Engineer: The site is a pair of exposed strand edges, with backbone groups that need hydrogen-bond partners and hydrophobic side chains that need cover from water. How does a small protein supply both? The target is cell shape determination protein CcmA from the Parcubacteria group, and the design is a 70-residue minibinder.

Target: MFKTDINSGAETLIGPSVHVKGDFKSQGNVQIEGQVTGTIQTSGNLRIGEQAKINANINAANAFVAGVIKGNVLVTERLELSAKAKIDGDINTKILVIAEGAQLNGRCQMSGISIAEVTAKNKKDKALPTAEV

Starting binder: SNNHSKERTITLTNNLPIPIPVDALLPSGKDMPFILGSGSTLTMEVEEEDYKTLKRAIRKAIRKAKKLAQ

Analyst: All structures and binding outcomes here are computed rather than measured. The binder's third strand pairs with target L13 and G15, and its fourth with target K21, D23 and K25. Binder M32, F34, L36, L42 and M44 cover a patch formed by target I14, V18, V20 and F24.

Engineer: What does S5->L do? That binder loop serine has no steady contact with the target.

Analyst: It is predicted to be beneficial and enters the baseline, the best design so far. Leucine makes no lasting contact either, so the interface does not explain the gain.

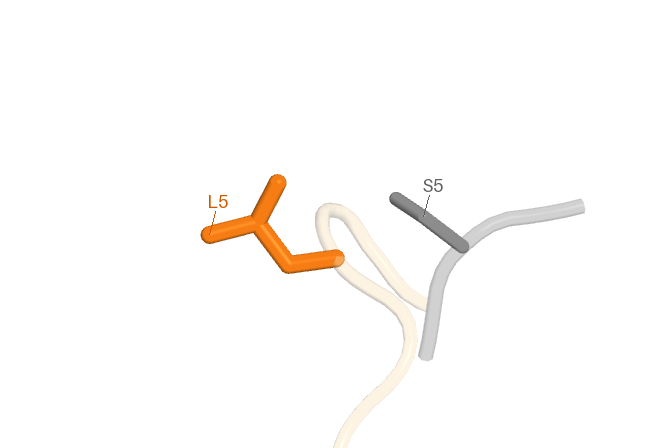
S5->L, with the old binder laid onto the new pose; close-ups show old side chains gray, new ones orange and target residues blue, though none is near enough here. Here and below, any dashes link polar atoms that lie close in one sampled model; a bond that most other predictions lack is treated as absent in the text.

Engineer: And D23->V, at a position in the binder's second strand that does not engage the target?

Analyst: Predicted binding is improved, and the substitution is kept. Valine also stays off the interface. Its branched side chain suits strands, so it may steady the binder's fold.

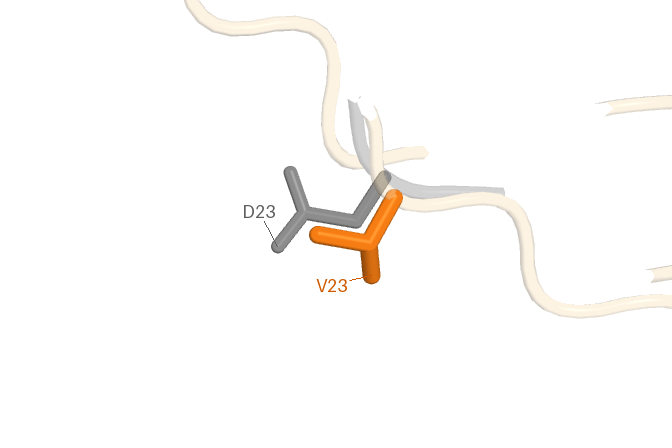
D23->V, with no target residue close enough to draw.

Engineer: L25->R replaces a leucine on the same strand, also without a target partner. What happens?

Analyst: It is predicted to be neutral, so the baseline keeps leucine. Arginine finds no partner either, which may be why the charge matters little.

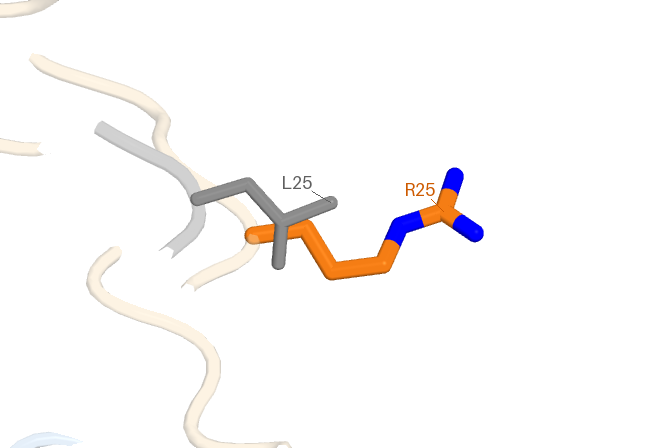
L25->R, with no target residue in drawing range.

Engineer: What about P19->H/G37->I, both in binder loops? The proline grazes target E11, and the glycine backbone hydrogen-bonds to target E11 and T12.

Analyst: The predicted effect is strongly negative, and the pair is dropped. No reliable pose emerges. Isoleucine may crowd a close backbone approach, or losing proline may loosen its loop, but this variant cannot separate the two.

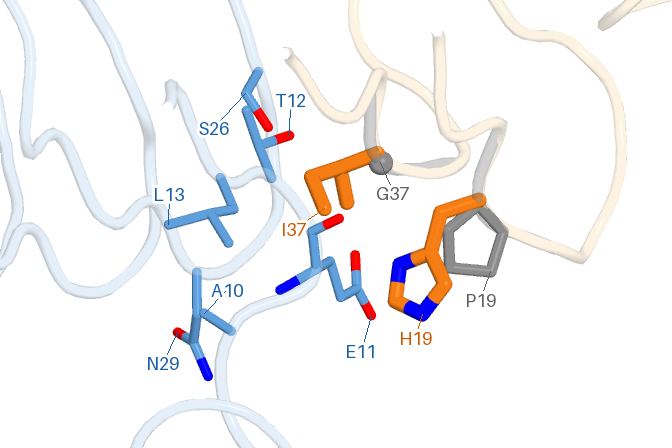
P19->H/G37->I laid onto the earlier pose, near target E11, T12, L13 and S26.

Engineer: T41->Y/L42->F enlarges two residues in the binder's fourth strand. The threonine pairs with the backbone of target K25, and the leucine rests on target F24. How does that fare?

Analyst: It is computed to be highly unfavorable, and the baseline stands. Tyrosine keeps the backbone bond and lies against target D23 and K25, while phenylalanine reaches target I14, V20 and F24. New backbone bonds form with target H19 and K21, but binder F34 leaves target I14, P33 leaves target V18, and E7 loses its salt bridge to target K21. The added bulk may displace existing packing.

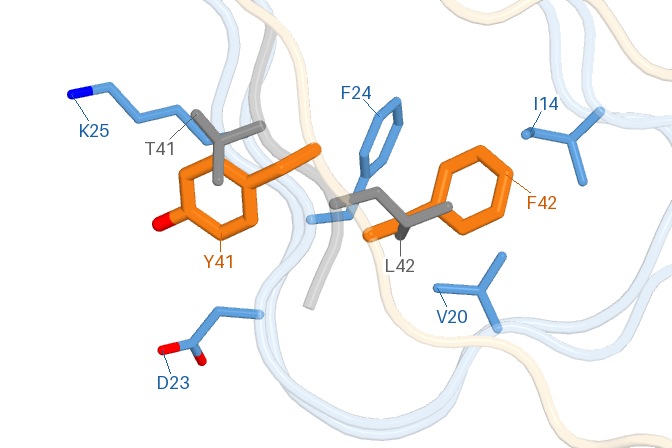
T41->Y/L42->F with target I14, V20, D23, F24 and K25.

Engineer: What of T43->H, where the binder's threonine pairs backbone to backbone with target D23?

Analyst: Predicted binding is reduced, so threonine stays. Histidine makes the same bond, leaving the contacts with no explanation. Threonine's greater preference for strands may matter.

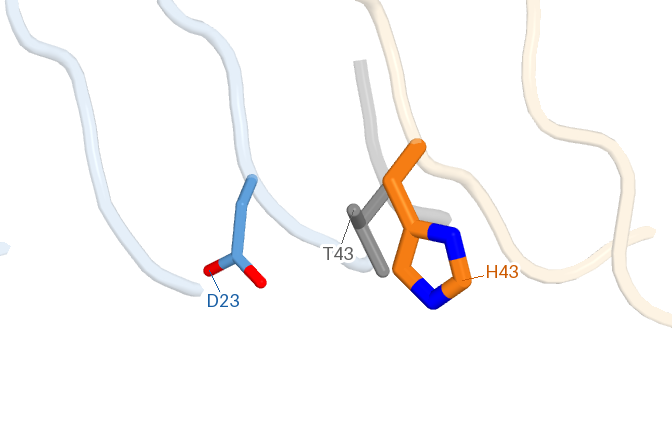
T43->H beside target D23.

Engineer: P19->H/D31->W changes the proline near target E11 and a third-strand aspartate with a backbone hydrogen bond to target S17. What is the result?

Analyst: The pair is predicted to be severely deleterious and is discarded. The binder cannot be placed with confidence. Both variants containing P19->H fare badly, which casts suspicion on it without clearing the tryptophan.

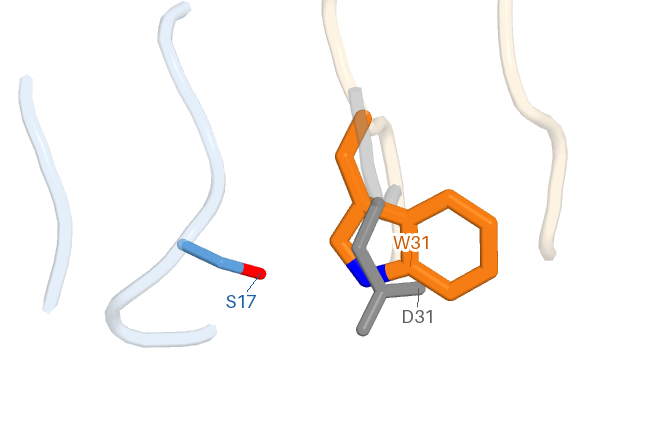
D31->W beside target S17.

Engineer: How does P19->L do alone, given that the proline only brushes target E11?

Analyst: Predicted binding is greatly reduced, and proline remains. Leucine meets target A10 and binder T43 settles against target D23, but binder D31 loses its bond to target S17. Proline's ring restricts the backbone, so a role in shaping the loop would fit this and both P19->H variants.

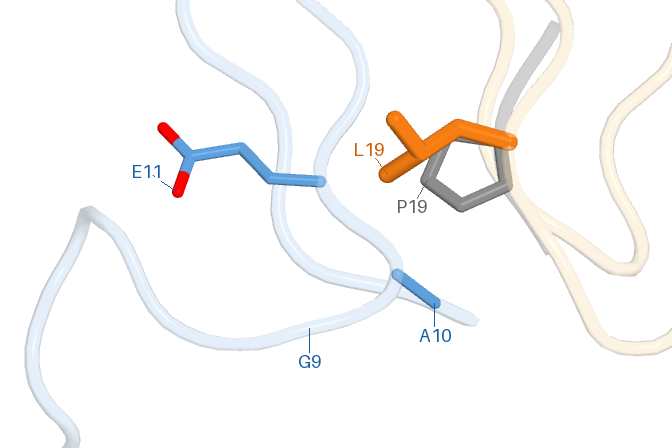
P19->L with target G9, A10 and E11.

Engineer: Consider E7->N/G39->D/L42->A. The first-strand glutamate forms a salt bridge with target K21, the fourth-strand glycine skims target K25, S26 and Q27, and the leucine touches target F24.

Analyst: The predicted effect is very negative, and none is retained. There is no dependable pose to inspect. Removing the charge pair and shrinking a hydrophobic side chain are both plausible costs, and the aspartate's share is unknown.

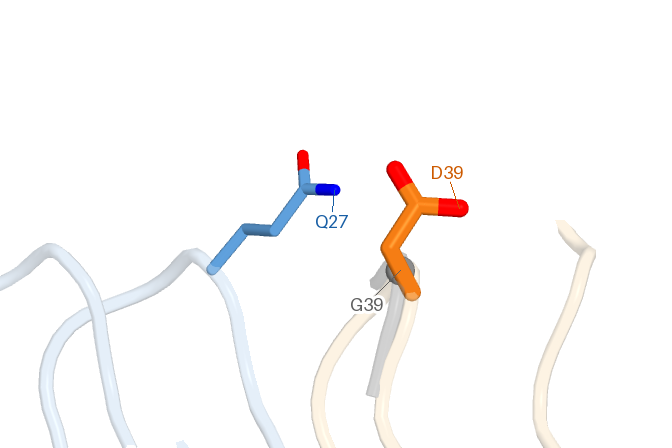
G39->D beside target Q27.

Engineer: And E7->H by itself, replacing the salt-bridge partner of target K21?

Analyst: That is computed to be strongly unfavorable, so glutamate stays. Histidine holds no steady target contact. Being mostly uncharged, it probably cannot replace the carboxylate's attraction to lysine.

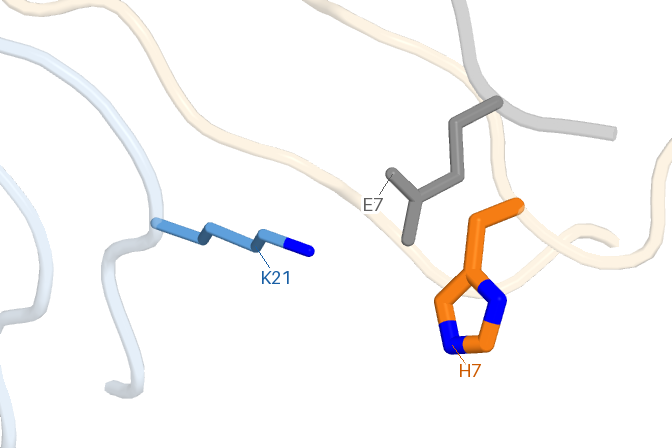
E7->H beside target K21.

Engineer: T13->V/L25->R alters the binder's first and second strands, at positions without stable target contacts. What follows?

Analyst: The predicted effect is positive, and both join the baseline. Neither new residue engages the target. Since L25->R alone is neutral on the same baseline, the gain likely comes from T13->V, by itself or with the arginine, perhaps through better packing within the binder.

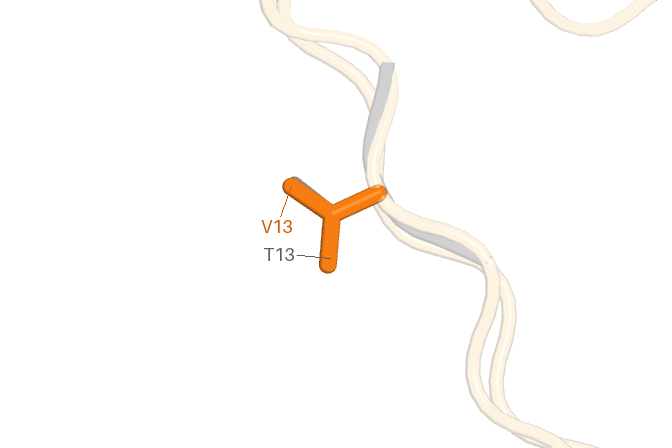
T13->V, with no target residue near enough to show.

Engineer: What about S40->M/L42->F? Both fourth-strand residues touch target F24, and the serine also sits against target S26 and hydrogen-bonds to it.

Analyst: Predicted binding is sharply reduced, and the baseline is unchanged. The variant has no convincing pose. Methionine lacks serine's hydroxyl, and two larger side chains may overfill the space around target F24, though neither can be blamed alone.

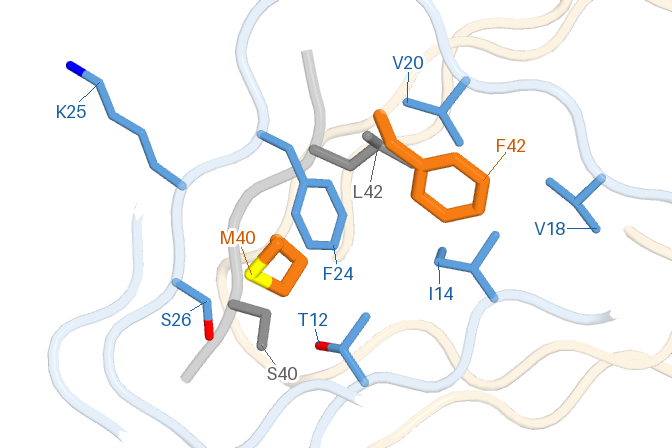
S40->M/L42->F with target I14, V20, F24 and S26 among its neighbours.

Engineer: M32->G/M44->V removes two binder methionines. The first covers target V18, while the second only grazes target V20, K21 and G22. How does it turn out?

Analyst: It is predicted to be highly deleterious, so both methionines remain. Valine packs against target V20, and binder E45 gains a salt bridge to target K21. However, glycine scarcely reaches target V18, and binder P33 loses its contact there too. Uncovering that residue and making the third strand more flexible may outweigh the gains.

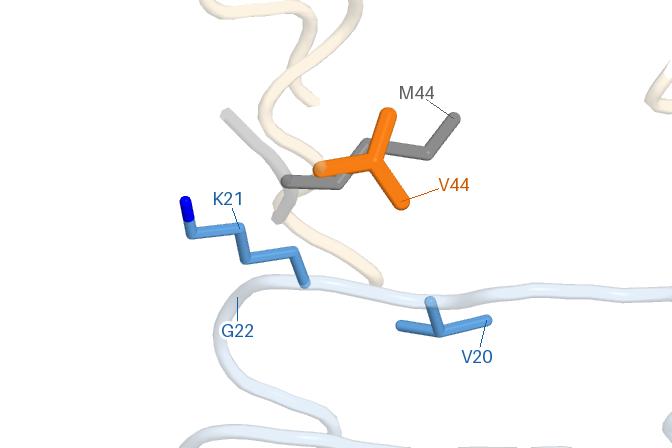
M44->V with target V20, K21 and G22.

Engineer: What does L36->R do, where the third-strand leucine lies against target F24?

Analyst: Its predicted effect is large and negative, and leucine is kept. No trustworthy pose is available, but a charged group is probably poor cover for this hydrophobic patch, since burying it means giving up water.

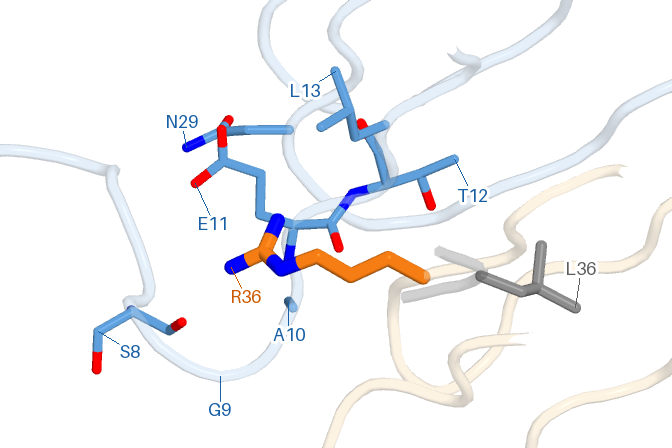
L36->R laid onto the earlier pose, near target A10, E11, T12, L13 and N29.

Engineer: Take P33->A/T43->N/T53->V. Binder P33 bonds to the backbone of target G15 and touches target V18, T43 pairs with target D23, and T53 is in the helix, off the interface.

Analyst: The combination is computed to be very unfavorable and is set aside. Alanine keeps the backbone bond but loses target V18. Asparagine pairs with the backbone of target K21 and D23, binder L42 gains target V20, and binder E45 forms a salt bridge with target K21. Lost proline packing or asparagine's weak strand preference could be responsible, and the latter would echo T43->H.

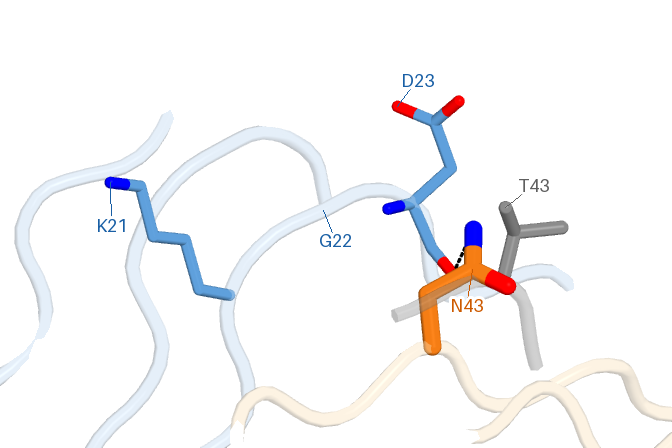
T43->N with target K21, G22 and D23.

Engineer: And L42->F/E45->R? The leucine contacts target F24, and the fourth-strand glutamate pairs with the backbone of target K21.

Analyst: Predicted binding is much reduced, so neither carries forward. Phenylalanine again reaches target I14, V20 and F24, while arginine lies against target K21 without the backbone bond. Repulsion between positive charges may contribute. Every variant containing L42->F does badly, although it never appears alone.

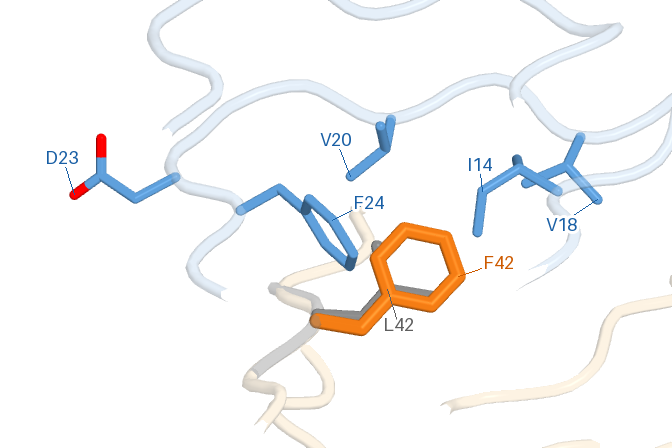
L42->F, with the old binder laid onto the new pose, near target I14, V18, V20, D23 and F24.

Engineer: What happens with G39->K/E47->D/L54->F? The glycine lightly touches target K25, S26 and Q27. Binder E47, in the fourth strand, and L54, in the helix, have no steady target partners.

Analyst: This variant is predicted to be beneficial and becomes the baseline. Lysine packs against target Q27 and pairs with its backbone, while binder L42 and M44 settle onto target V20. Binder D47 and F54 stay off the interface. Replacing flexible glycine may extend the strand pairing, but the credit belongs to the three substitutions together.

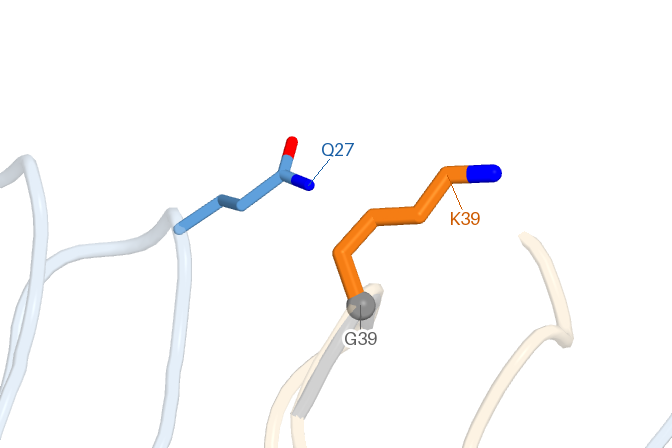
G39->K beside target Q27, with the old binder laid onto the new pose.

Engineer: How about F34->W, where the third-strand phenylalanine rests on target I14?

Analyst: It is computed to be strongly unfavorable, and phenylalanine stays. Tryptophan only skims target L13, I14 and G15. Binder P33 loses its packing with target V18, I35 its packing with target L13, and E45 its backbone bond to target K21. The larger ring seems to unsettle both pairing strands.

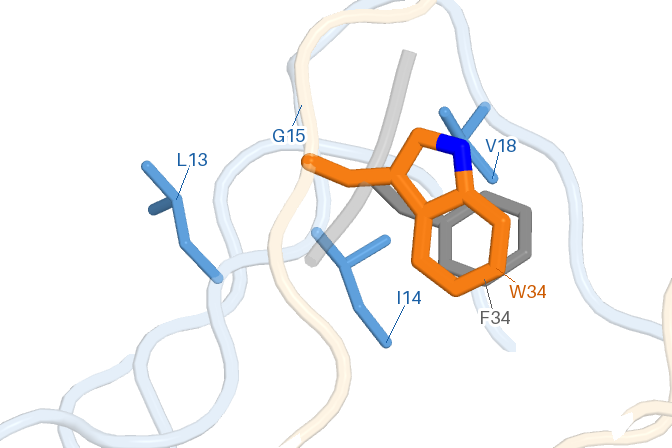
F34->W with target L13, I14, G15 and V18.

Engineer: Which design is best overall?

Analyst: The one carrying S5->L/T13->V/D23->V/L25->R/G39->K/E47->D/L54->F. Its predicted binding is greatly improved over the start, and its interface is modelled with confidence. Of the new residues, only K39 steadily contacts the target.

Final binder: SNNHLKERTITLVNNLPIPIPVVARLPSGKDMPFILGSKSTLTMEVDEEDYKTFKRAIRKAIRKAKKLAQ

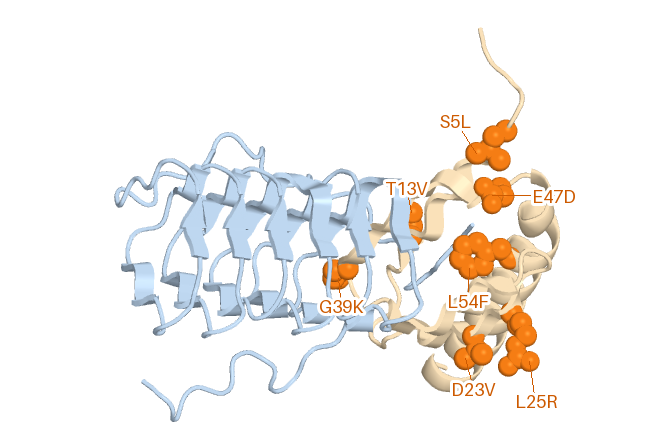
The final complex, with the target pale blue, the binder pale orange and side chains that differ from the start as orange spheres.

Engineer: So what does this target want from a binder?

Analyst: The predictions favor backbone pairing along both edges: binder P33, I35 and G37 with target G15, L13 and E11, and binder K39, T41, T43 and E45 with target Q27, K25, D23 and K21. Between the edges they favor closely fitted hydrophobic side chains, with binder M32 and P33 on target V18, F34 on target I14, L36 and L42 on target F24, and L42 and M44 on target V20. Around that core, the favored design has a small hydroxyl at binder S40 for target S26, and acidic E7 and E45 for target K21.

Single substitutions argue for keeping binder P19 and T43, and against removing the charge at 7, enlarging the ring at 34 or adding arginine at 36. Combined variants suggest, less certainly, avoiding extra bulk at binder 37, 40 and 42, glycine at 32 and positive charge at 45. Added contacts alone do not ensure better predicted binding. The predictions favor preserving the core's fit while varying its margin and the scaffold behind it.